# Minibinder mutations against a CesT family protein

The target is a Tir chaperone protein (CesT) family protein from Desulfovibrionales.

Target sequence: MTLPQQAADAITSAAGWQPARPSDDGVFRFRLEEDLEMDFFSPDGRTGIFRSTLATLPDTETEADALLKTCAQRAVAASRKRKSILSIDTGRLQLHRAVRLDGLAPDMLARVASDEARAFLNDLAWWQAQTGSKPGQAAAPSPFSLSGFGGSWSPGR

Starting binder: MKELSEEEKREKNRKILKRIAEYVLEEAEKEYDDVEEVEVDYDKAVVLKFPDEIIGIENSSAIGNGGDREYVPFYNPELRVIFIKVED

Backbone model:
Amino acid sequence: MTLPQQAADAITSAAGWQPARPSDDGVFRFRLEEDLEMDFFSPDGRTGIFRSTLATLPDTETEADALLKTCAQRAVAASRKRKSILSIDTGRLQLHRAVRLDGLAPDMLARVASDEARAFLNDLAWWQAQTGSKPGQAAAPSPFSLSGFGGSWSPGR
Amino acid sequence: MKELSEEEKREKNRKILKRIAEYVLEEAEKEYDDVEEVEVDYDKAVVLKFPDEIIGIENSSAIGNGGDREYVPFYNPELRVIFIKVED
Repeated sequence: MTLPQQAADAITSAAGWQPARPSDDGVFRFRLEEDLEMDFFSPDGRTGIFRSTLATLPDTETEADALLKTCAQRAVAASRKRKSILSIDTGRLQLHRAVRLDGLAPDMLARVASDEARAFLNDLAWWQAQTGSKPGQAAAPSPFSLSGFGGSWSPGR
Repeated sequence: MKELSEEEKREKNRKILKRIAEYVLEEAEKEYDDVEEVEVDYDKAVVLKFPDEIIGIENSSAIGNGGDREYVPFYNPELRVIFIKVED
């Protein structure tokens, strides 16, 4: 079993989700809400990457520019506390977070993968609150239910 | 849509990345005294260096989606080790 598969299994087990299978492109896709998805993939089989889309930039340049300015301000403000990274893909603002998968015993890999998934989801909820947005929508007023800030996502601690 | 070429998509993304990079630098200079711009390539990323960490915002087309692209971590030094560097 590959390291990314072991990590995905740890994540689904901790969350109480159905076991995940990767798509044909090797990406594990977790649907969090109707319009919110967390992707998990590994470019090298040794590093896991969490990814989710925060927002689509508005077509109006003025609105898009205002959103970019807000994102910049929040990224700088959060830089010491939140390690998830903003990125841009063809007019979409996305959030990424990396986790090292190799060099860990299996039980430690499971703990690290689930803890990092929770940290990513916490950052995602925070970013949605800062931007007032959801992927493909102008607003994302609340965190998705499975992560919250320390809610039911906690892996039994 | 069907009138946007790959070159037009790349140019649009470059403009977006440039704008947010300018805002990040402006905001970082308000918060930190010795911000240093380390690397700027509007096709790939902007990287700012702070006394105790690095912040970057990058073009997601440079981040792999399961196999083909290098991931460029700009916030966490461990991530940079994993994705040695952004190539030209």

All structures and binding effects here come from computation, not measurement.

## 1. Binder positions 19 and 79

Tyrosine in place of Arg19, glutamate in place of Leu79 — predicted effect: unfavorable for binding. The candidate cannot be placed reliably on the target. Arg19 forms a salt bridge with target Asp65, while Leu79 has no stable contact, so losing the charge pair is a plausible cause. The starting design remains the current lead.

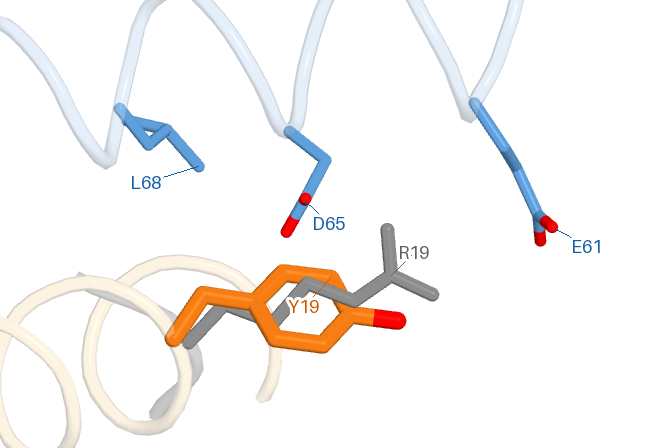
Tyrosine in place of Arg19 near target Glu61, Asp65 and Leu68, with the old side chain gray, the new one orange and target residues blue. Throughout, dashed lines are the polar contacts of just the one model drawn; only those that persist from model to model count as bonds in the text.

## 2. Binder positions 16, 32, 58 and 63

It would seem that valine in place of Ile16, leucine in place of both Tyr32 and Glu58, and serine in place of Ile63 leave predicted affinity lower. Val16 still meets target Leu57, Leu68 and Ile88. However, the binder shifts, losing position 32's hydrogen bond to target Ser79, position 58's backbone bond to target Ile88 and position 63's packing against target His96.

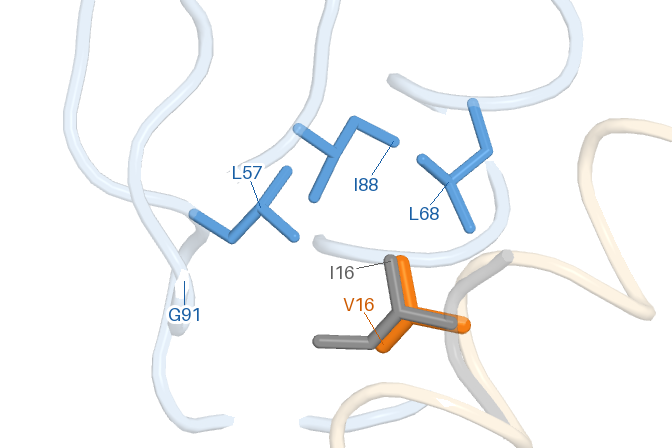
Valine in place of Ile16, with target Leu57, Leu68, Ile88 and Gly91.

## 3. Binder positions 20, 23, 59 and 67

Per the model, leucine in place of Ile20, phenylalanine in place of Tyr23, valine in place of Asn59 and tyrosine in place of Gly67 probably enhance recognition of the target. Phe23 gives up a hydrogen bond to target Asp65 but still lies against Asp65, Leu68 and Lys69, suggesting that the ring matters more than the hydroxyl. Leu20 keeps the contact with target Leu68, and the other two hardly engage. The pose shifts and no single mutation explains the gain; all four enter the current lead.

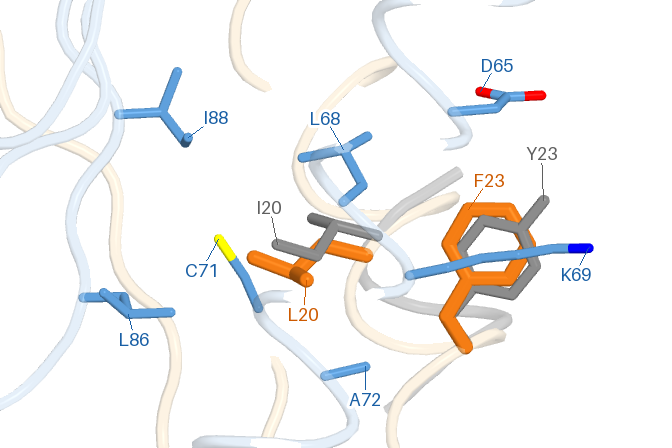
Phenylalanine in place of Tyr23 and leucine in place of Ile20, with target Asp65, Leu68, Lys69 and Ala72.

## 4. Binder positions 57 and 64

Valine in place of Ile57, glutamate in place of Gly64 — predicted effect: unfavorable for binding. Ile57 rests on target Ala75, Val76 and Ser79, whereas in the shifted pose the shorter valine only grazes Ile85 and Leu86. Gly64's backbone hydrogen bond to target Arg51 disappears, and the glutamate finds no lasting partner.

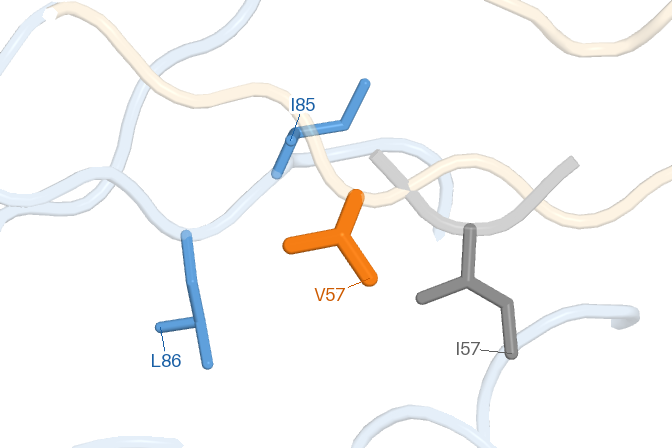
Valine in place of Ile57 near target Ile85 and Leu86, with the old binder laid onto the new pose.

## 5. Binder positions 58 and 64

Glycine in place of Glu58, with glutamate in place of Gly64, would seem to leave predicted affinity higher. The binder shifts, and this time Glu64 forms a salt bridge with target Arg51, hydrogen-bonds to His96 and packs against Phe41 and Ile49. Position 58 trades packing on target Ile85 for a backbone hydrogen bond with Ile88. Since the same glutamate found nothing in candidate 4, its value probably depends on how the neighboring strand sits. Both mutations join the current lead.

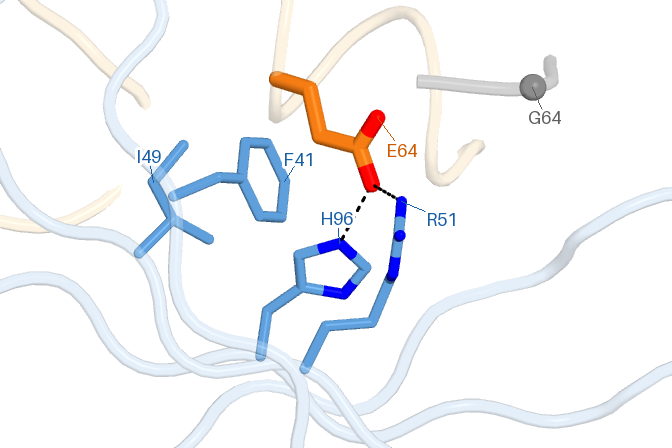
Glutamate in place of Gly64 with target Phe41, Ile49, Arg51 and His96, the old binder laid onto the new pose.

## 6. Binder positions 55 and 60

Per the model, methionine in place of Ile55 and aspartate in place of Ser60 probably impair recognition severely. Ser60 hydrogen-bonds to target Ser87, Gln94 and the Ile88 backbone. Aspartate keeps none of this, perhaps because a larger, charged group fits poorly so close to the target strand. Met55 retains target Ser79 but loses Val76.

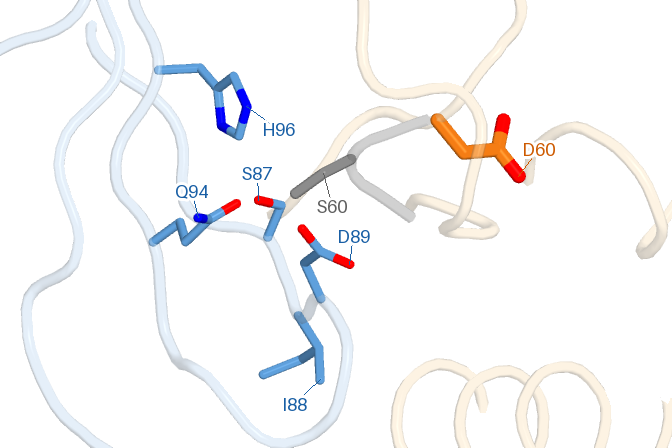
Aspartate in place of Ser60, with target Ser87, Ile88, Asp89, Gln94 and His96.

## 7. Binder positions 23 and 64

Isoleucine in place of Phe23, leucine in place of Glu64 — predicted effect: strongly unfavorable for binding. Leucine cannot pair with target Arg51 and only brushes His96, so the polar network is gone. Ile23 keeps target Leu68 and Lys69 and exchanges Asp65 for Ala72, apparently the milder change.

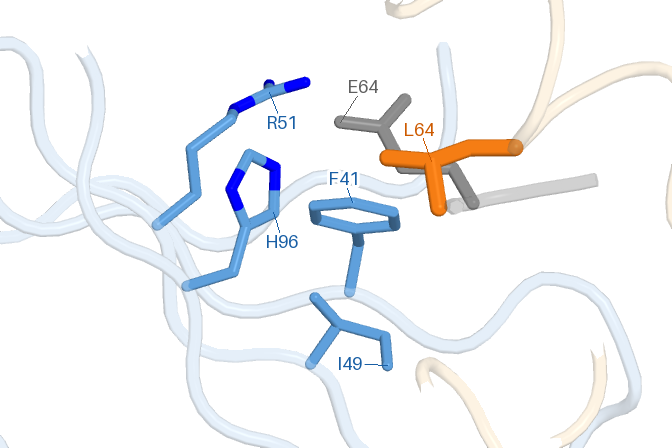
Leucine in place of Glu64, with target Phe41, Ile49, Arg51 and His96.

## 8. Binder positions 32, 50, 57 and 87

It would seem that phenylalanine in place of Tyr32, leucine in place of Phe50, valine in place of Ile57 and leucine in place of Glu87 raise predicted affinity. These positions touch the target lightly at most, so their contacts do not explain the result. Elsewhere, binder Glu27 and Glu31 gain packing on target Val76, and Glu53 gains a hydrogen bond to target Ser79. Unlike in candidate 4, Ile57 is already peripheral, so shortening it may cost little. All four are carried forward.

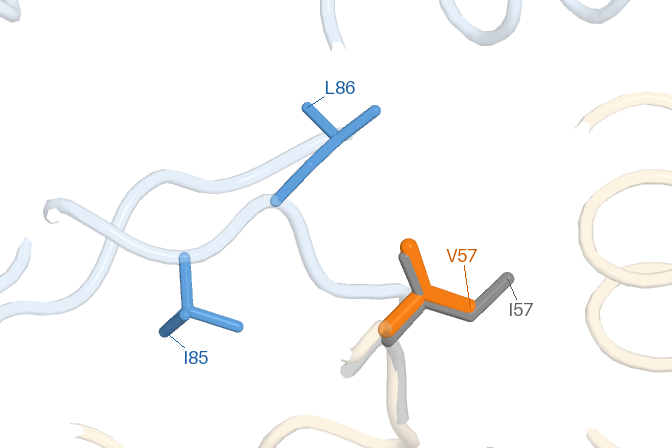
Valine in place of Ile57, with target Ile85 and Leu86.

## 9. Binder positions 19, 31, 58 and 67

Per the model, valine in place of Arg19, lysine in place of Glu31, glutamate in place of Gly58 and histidine in place of Tyr67 probably impair recognition greatly. Val19 touches target Leu68 but forfeits the Asp65 salt bridge, Lys31 loosens from target Val76, and position 58 loses its backbone bond to target Ile88. Tyr67, by now packed against target Thr47, Ile49 and Ala98, gives way to a histidine with no stable contact. Any of these losses could contribute.

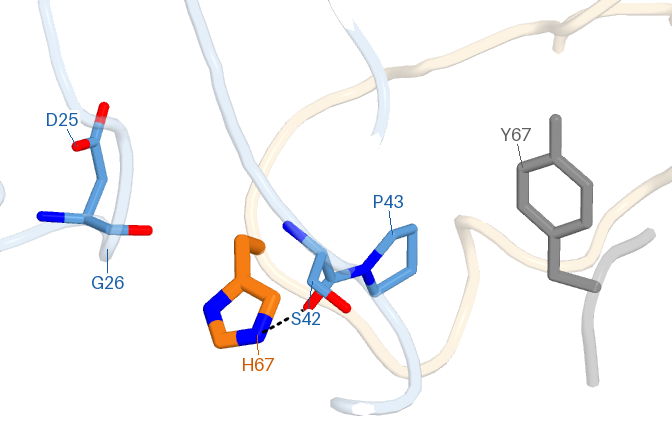
Histidine in place of Tyr67 near target Asp25, Gly26, Ser42 and Pro43, with the old binder laid onto the new pose.

## 10. Binder positions 19, 27, 28 and 64

Threonine in place of Arg19, aspartate in place of Glu27, threonine in place of Ala28, arginine in place of Glu64 — predicted effect: strongly unfavorable for binding. No dependable binding arrangement emerges. The mutations remove the partners of target Asp65 and Arg51 and shorten a side chain lying along target Ala72, Gln73 and Val76. In the old pose, Arg64 might also repel target Arg51.

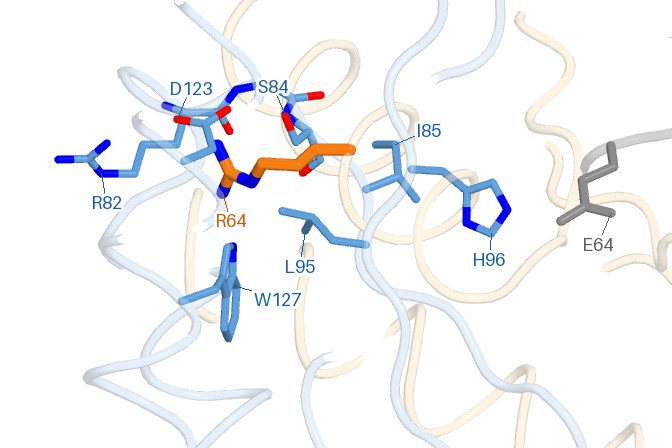
Arginine in place of Glu64, laid onto the earlier design's pose, with target Arg82, Lys83, Ile85, His96 and Asp123.

## 11. Binder positions 20 and 32

Valine in place of Leu20, with isoleucine in place of Phe32, would seem to leave predicted affinity much lower. Here too the binder's placement is uncertain. Leu20 now spans target Leu68, Ala72, Leu86 and Ile88, a hydrophobic patch that valine is probably too short to fill. Phe32 only skims target Val76, though its replacement may also contribute.

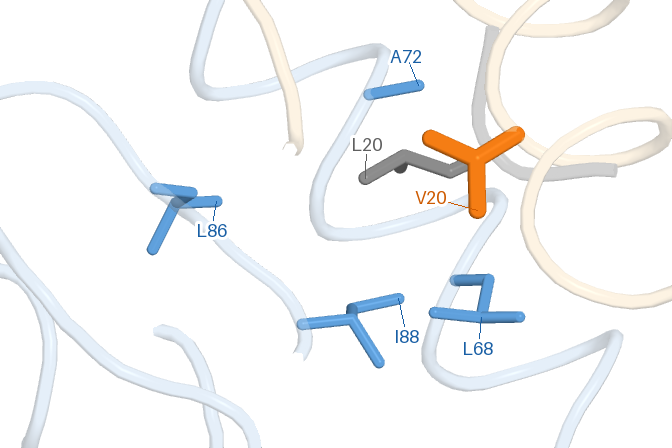
Valine in place of Leu20, with target Leu68, Ala72, Leu86 and Ile88.

## 12. Binder positions 24 and 64

Per the model, glutamate in place of Val24 and glutamine in place of Glu64 probably impair recognition sharply. Glutamine has nearly the shape of glutamate yet keeps none of its contacts in the shifted pose, suggesting that the charge pair with target Arg51 matters. Glu24 still meets target Ala72, but brings a charge to a nonpolar contact.

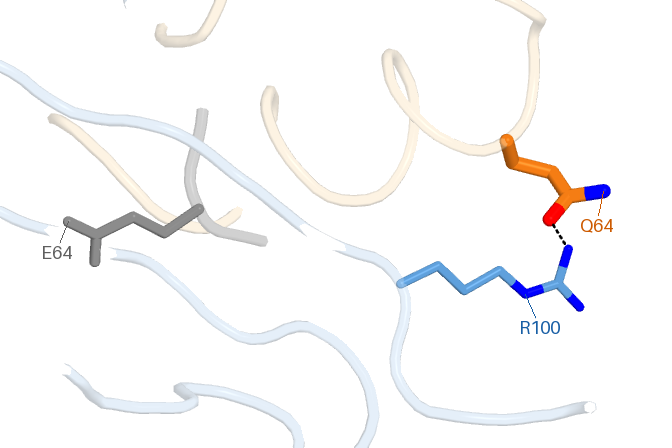
Glutamine in place of Glu64 near target Arg100, with the old binder laid onto the new pose.

## 13. Binder positions 6 and 53

Proline in place of Glu6, glycine in place of Glu53 — predicted effect: favorable for binding. Position 6 makes no stable contact either way, and Gly53 surrenders hydrogen bonds and packing with target Ser79 and Arg80. In exchange, binder Ile54 forms a backbone hydrogen bond with target Ser79, while binder Leu17 and Arg19 gain packing on target Ile88 and Leu68, respectively. Glycine may let the strand settle closer. Both mutations enter the current lead.

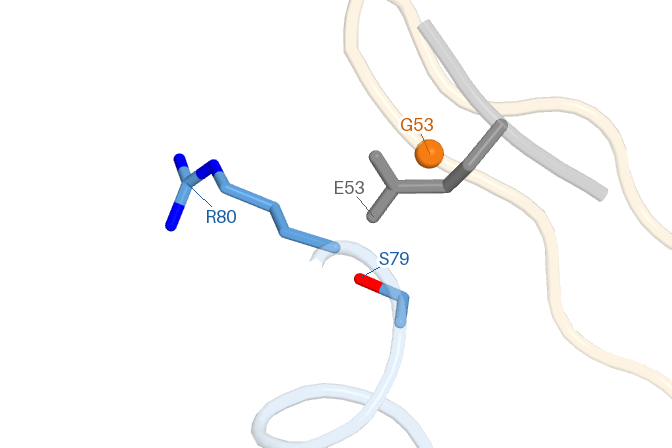
Glycine in place of Glu53, with target Ser79 and Arg80.

## 14. Binder positions 20 and 53

It would seem that isoleucine in place of both Leu20 and Gly53 lowers predicted affinity. The binder adopts a different pose. Ile53 packs against target Ser79 and Arg80, but Ile20 retains only target Leu68, losing Ala72, Leu86 and Ile88. Branching near the backbone may suit this patch less well than leucine's shape.

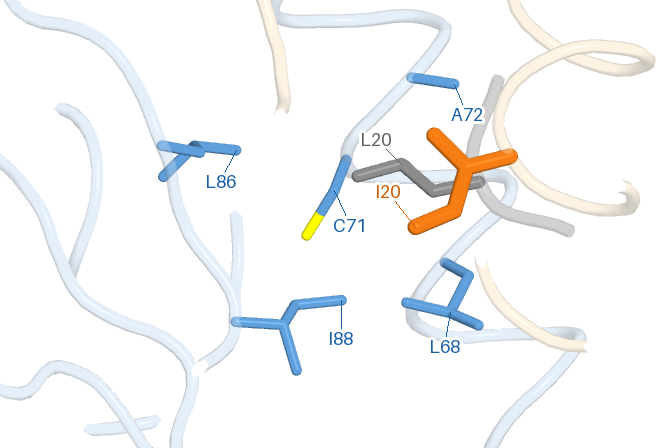
Isoleucine in place of Leu20, with target Leu68, Cys71, Ala72, Leu86 and Ile88.

## 15. Binder positions 4, 30, 31 and 55

Per the model, isoleucine in place of Leu4, methionine in place of Lys30, alanine in place of Glu31 and lysine in place of Ile55 probably impair recognition markedly. Lys55 loses the packing on target Ala75, Val76 and Ser79 and brings a positive charge near Arg82, a likely source of the damage. Met30 removes a like-charge approach to target Lys69, but any benefit is outweighed. Positions 4 and 31 are marginal throughout.

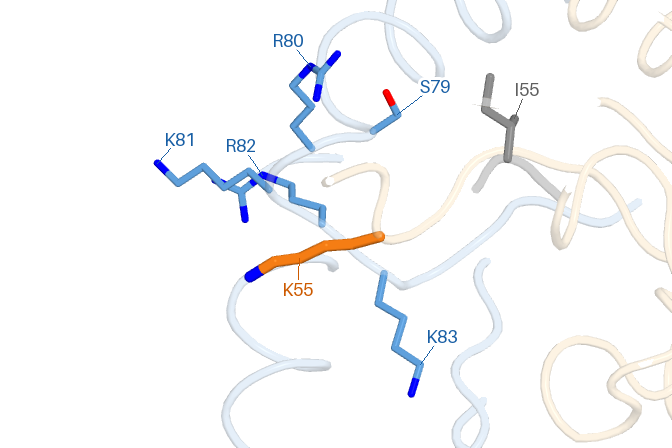
Lysine in place of Ile55 near target Ser79, Arg80, Arg82 and Lys83, with the old binder laid onto the new pose.

## 16. Binder positions 12, 23, 24 and 27

Valine in place of Lys12, tyrosine in place of Phe23, serine in place of Val24, arginine in place of Glu27 — predicted effect: strongly unfavorable for binding. Val12 keeps target Thr90, and Tyr23 restores the hydrogen bond to target Asp65. However, Ser24 and Arg27 both stop packing on target Ala72, and binder Ile54 loses its backbone bond to target Ser79. The regained bond apparently cannot compensate.

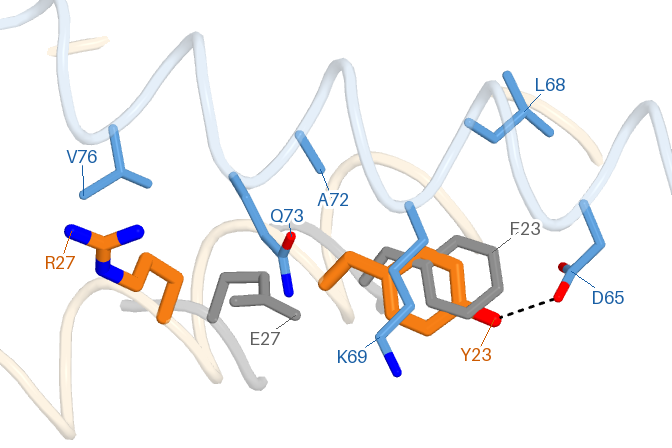
Tyrosine in place of Phe23 and arginine in place of Glu27, with target Asp65, Lys69, Ala72, Gln73 and Val76.

## 17. Binder positions 20, 23, 31 and 52

Isoleucine in place of both Leu20 and Phe23, methionine in place of Glu31 and asparagine in place of Asp52 would seem to leave predicted affinity far lower. In a different pose, Ile20 only grazes target Ile88 and Ile23 keeps only target Lys69. Asn52 trades the salt bridge with target Arg80 for hydrogen bonds involving backbone. Met31 gains packing on target Val76 and Ala77, seemingly too little to offset the lost hydrophobic center.

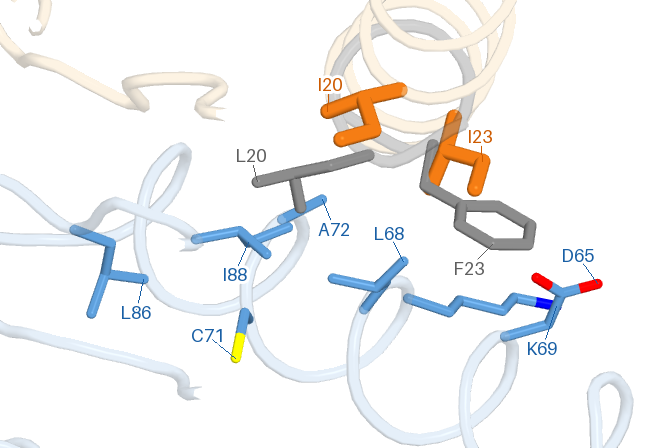
Isoleucine in place of Phe23 and Leu20, with target Asp65, Leu68, Lys69, Ala72, Leu86 and Ile88.

## What the predictions favor

The best design is candidate 13, which also carries the mutations of candidates 3, 5 and 8. It has a confidently modelled interface and is predicted to bind far better than the start.

Final binder: MKELSPEEKREKNRKILKRLAEFVLEEAEKEFDDVEEVEVDYDKAVVLKLPDGIIGVGVSSAIENGYDREYVPFYNPELRVIFIKVLD

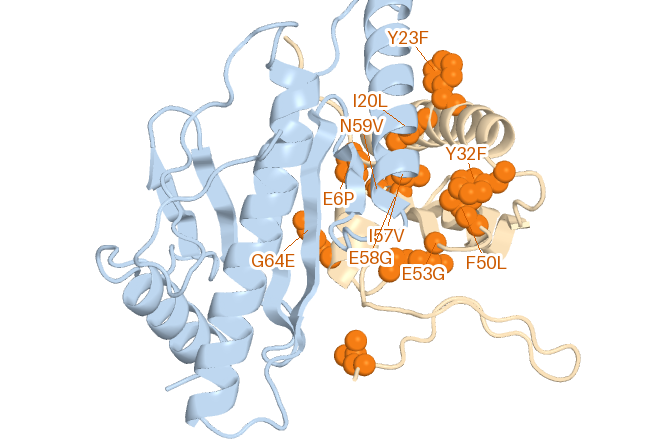
The final complex, with the target pale blue, the binder pale orange and side chains that differ from the start as orange spheres.

Because every candidate combines mutations, preferences at individual positions are inferences. The predictions favor a binder helix that lays nonpolar side chains on target Leu68, Ala72, Leu86 and Ile88, with leucine at 20 flanked by Ile16, Leu17, Phe23 and Val24. Binder Ile55 covers target Ala75, Val76 and Ser79, and Ile63 meets target Ile85 and His96.

They also favor backbone pairing, from binder Ile54 to target Ser79 and from binder Gly58 and Ser60 to the target's Leu86–Ile88 strand. Glycine at 53 and 58 appears to suit this arrangement, and serine at 60 adds hydrogen bonds to target Ser87 and Gln94. Complementary charges complete the interface: binder Arg19 with target Asp65, binder Asp52 with target Arg80, and binder Glu64 with target Arg51.

The changes to avoid, on these predictions, are valine or isoleucine at 20, isoleucine at 23, polar residues at 24, methionine or lysine at 55, aspartate at 60, and neutralizing or reversing the paired charges.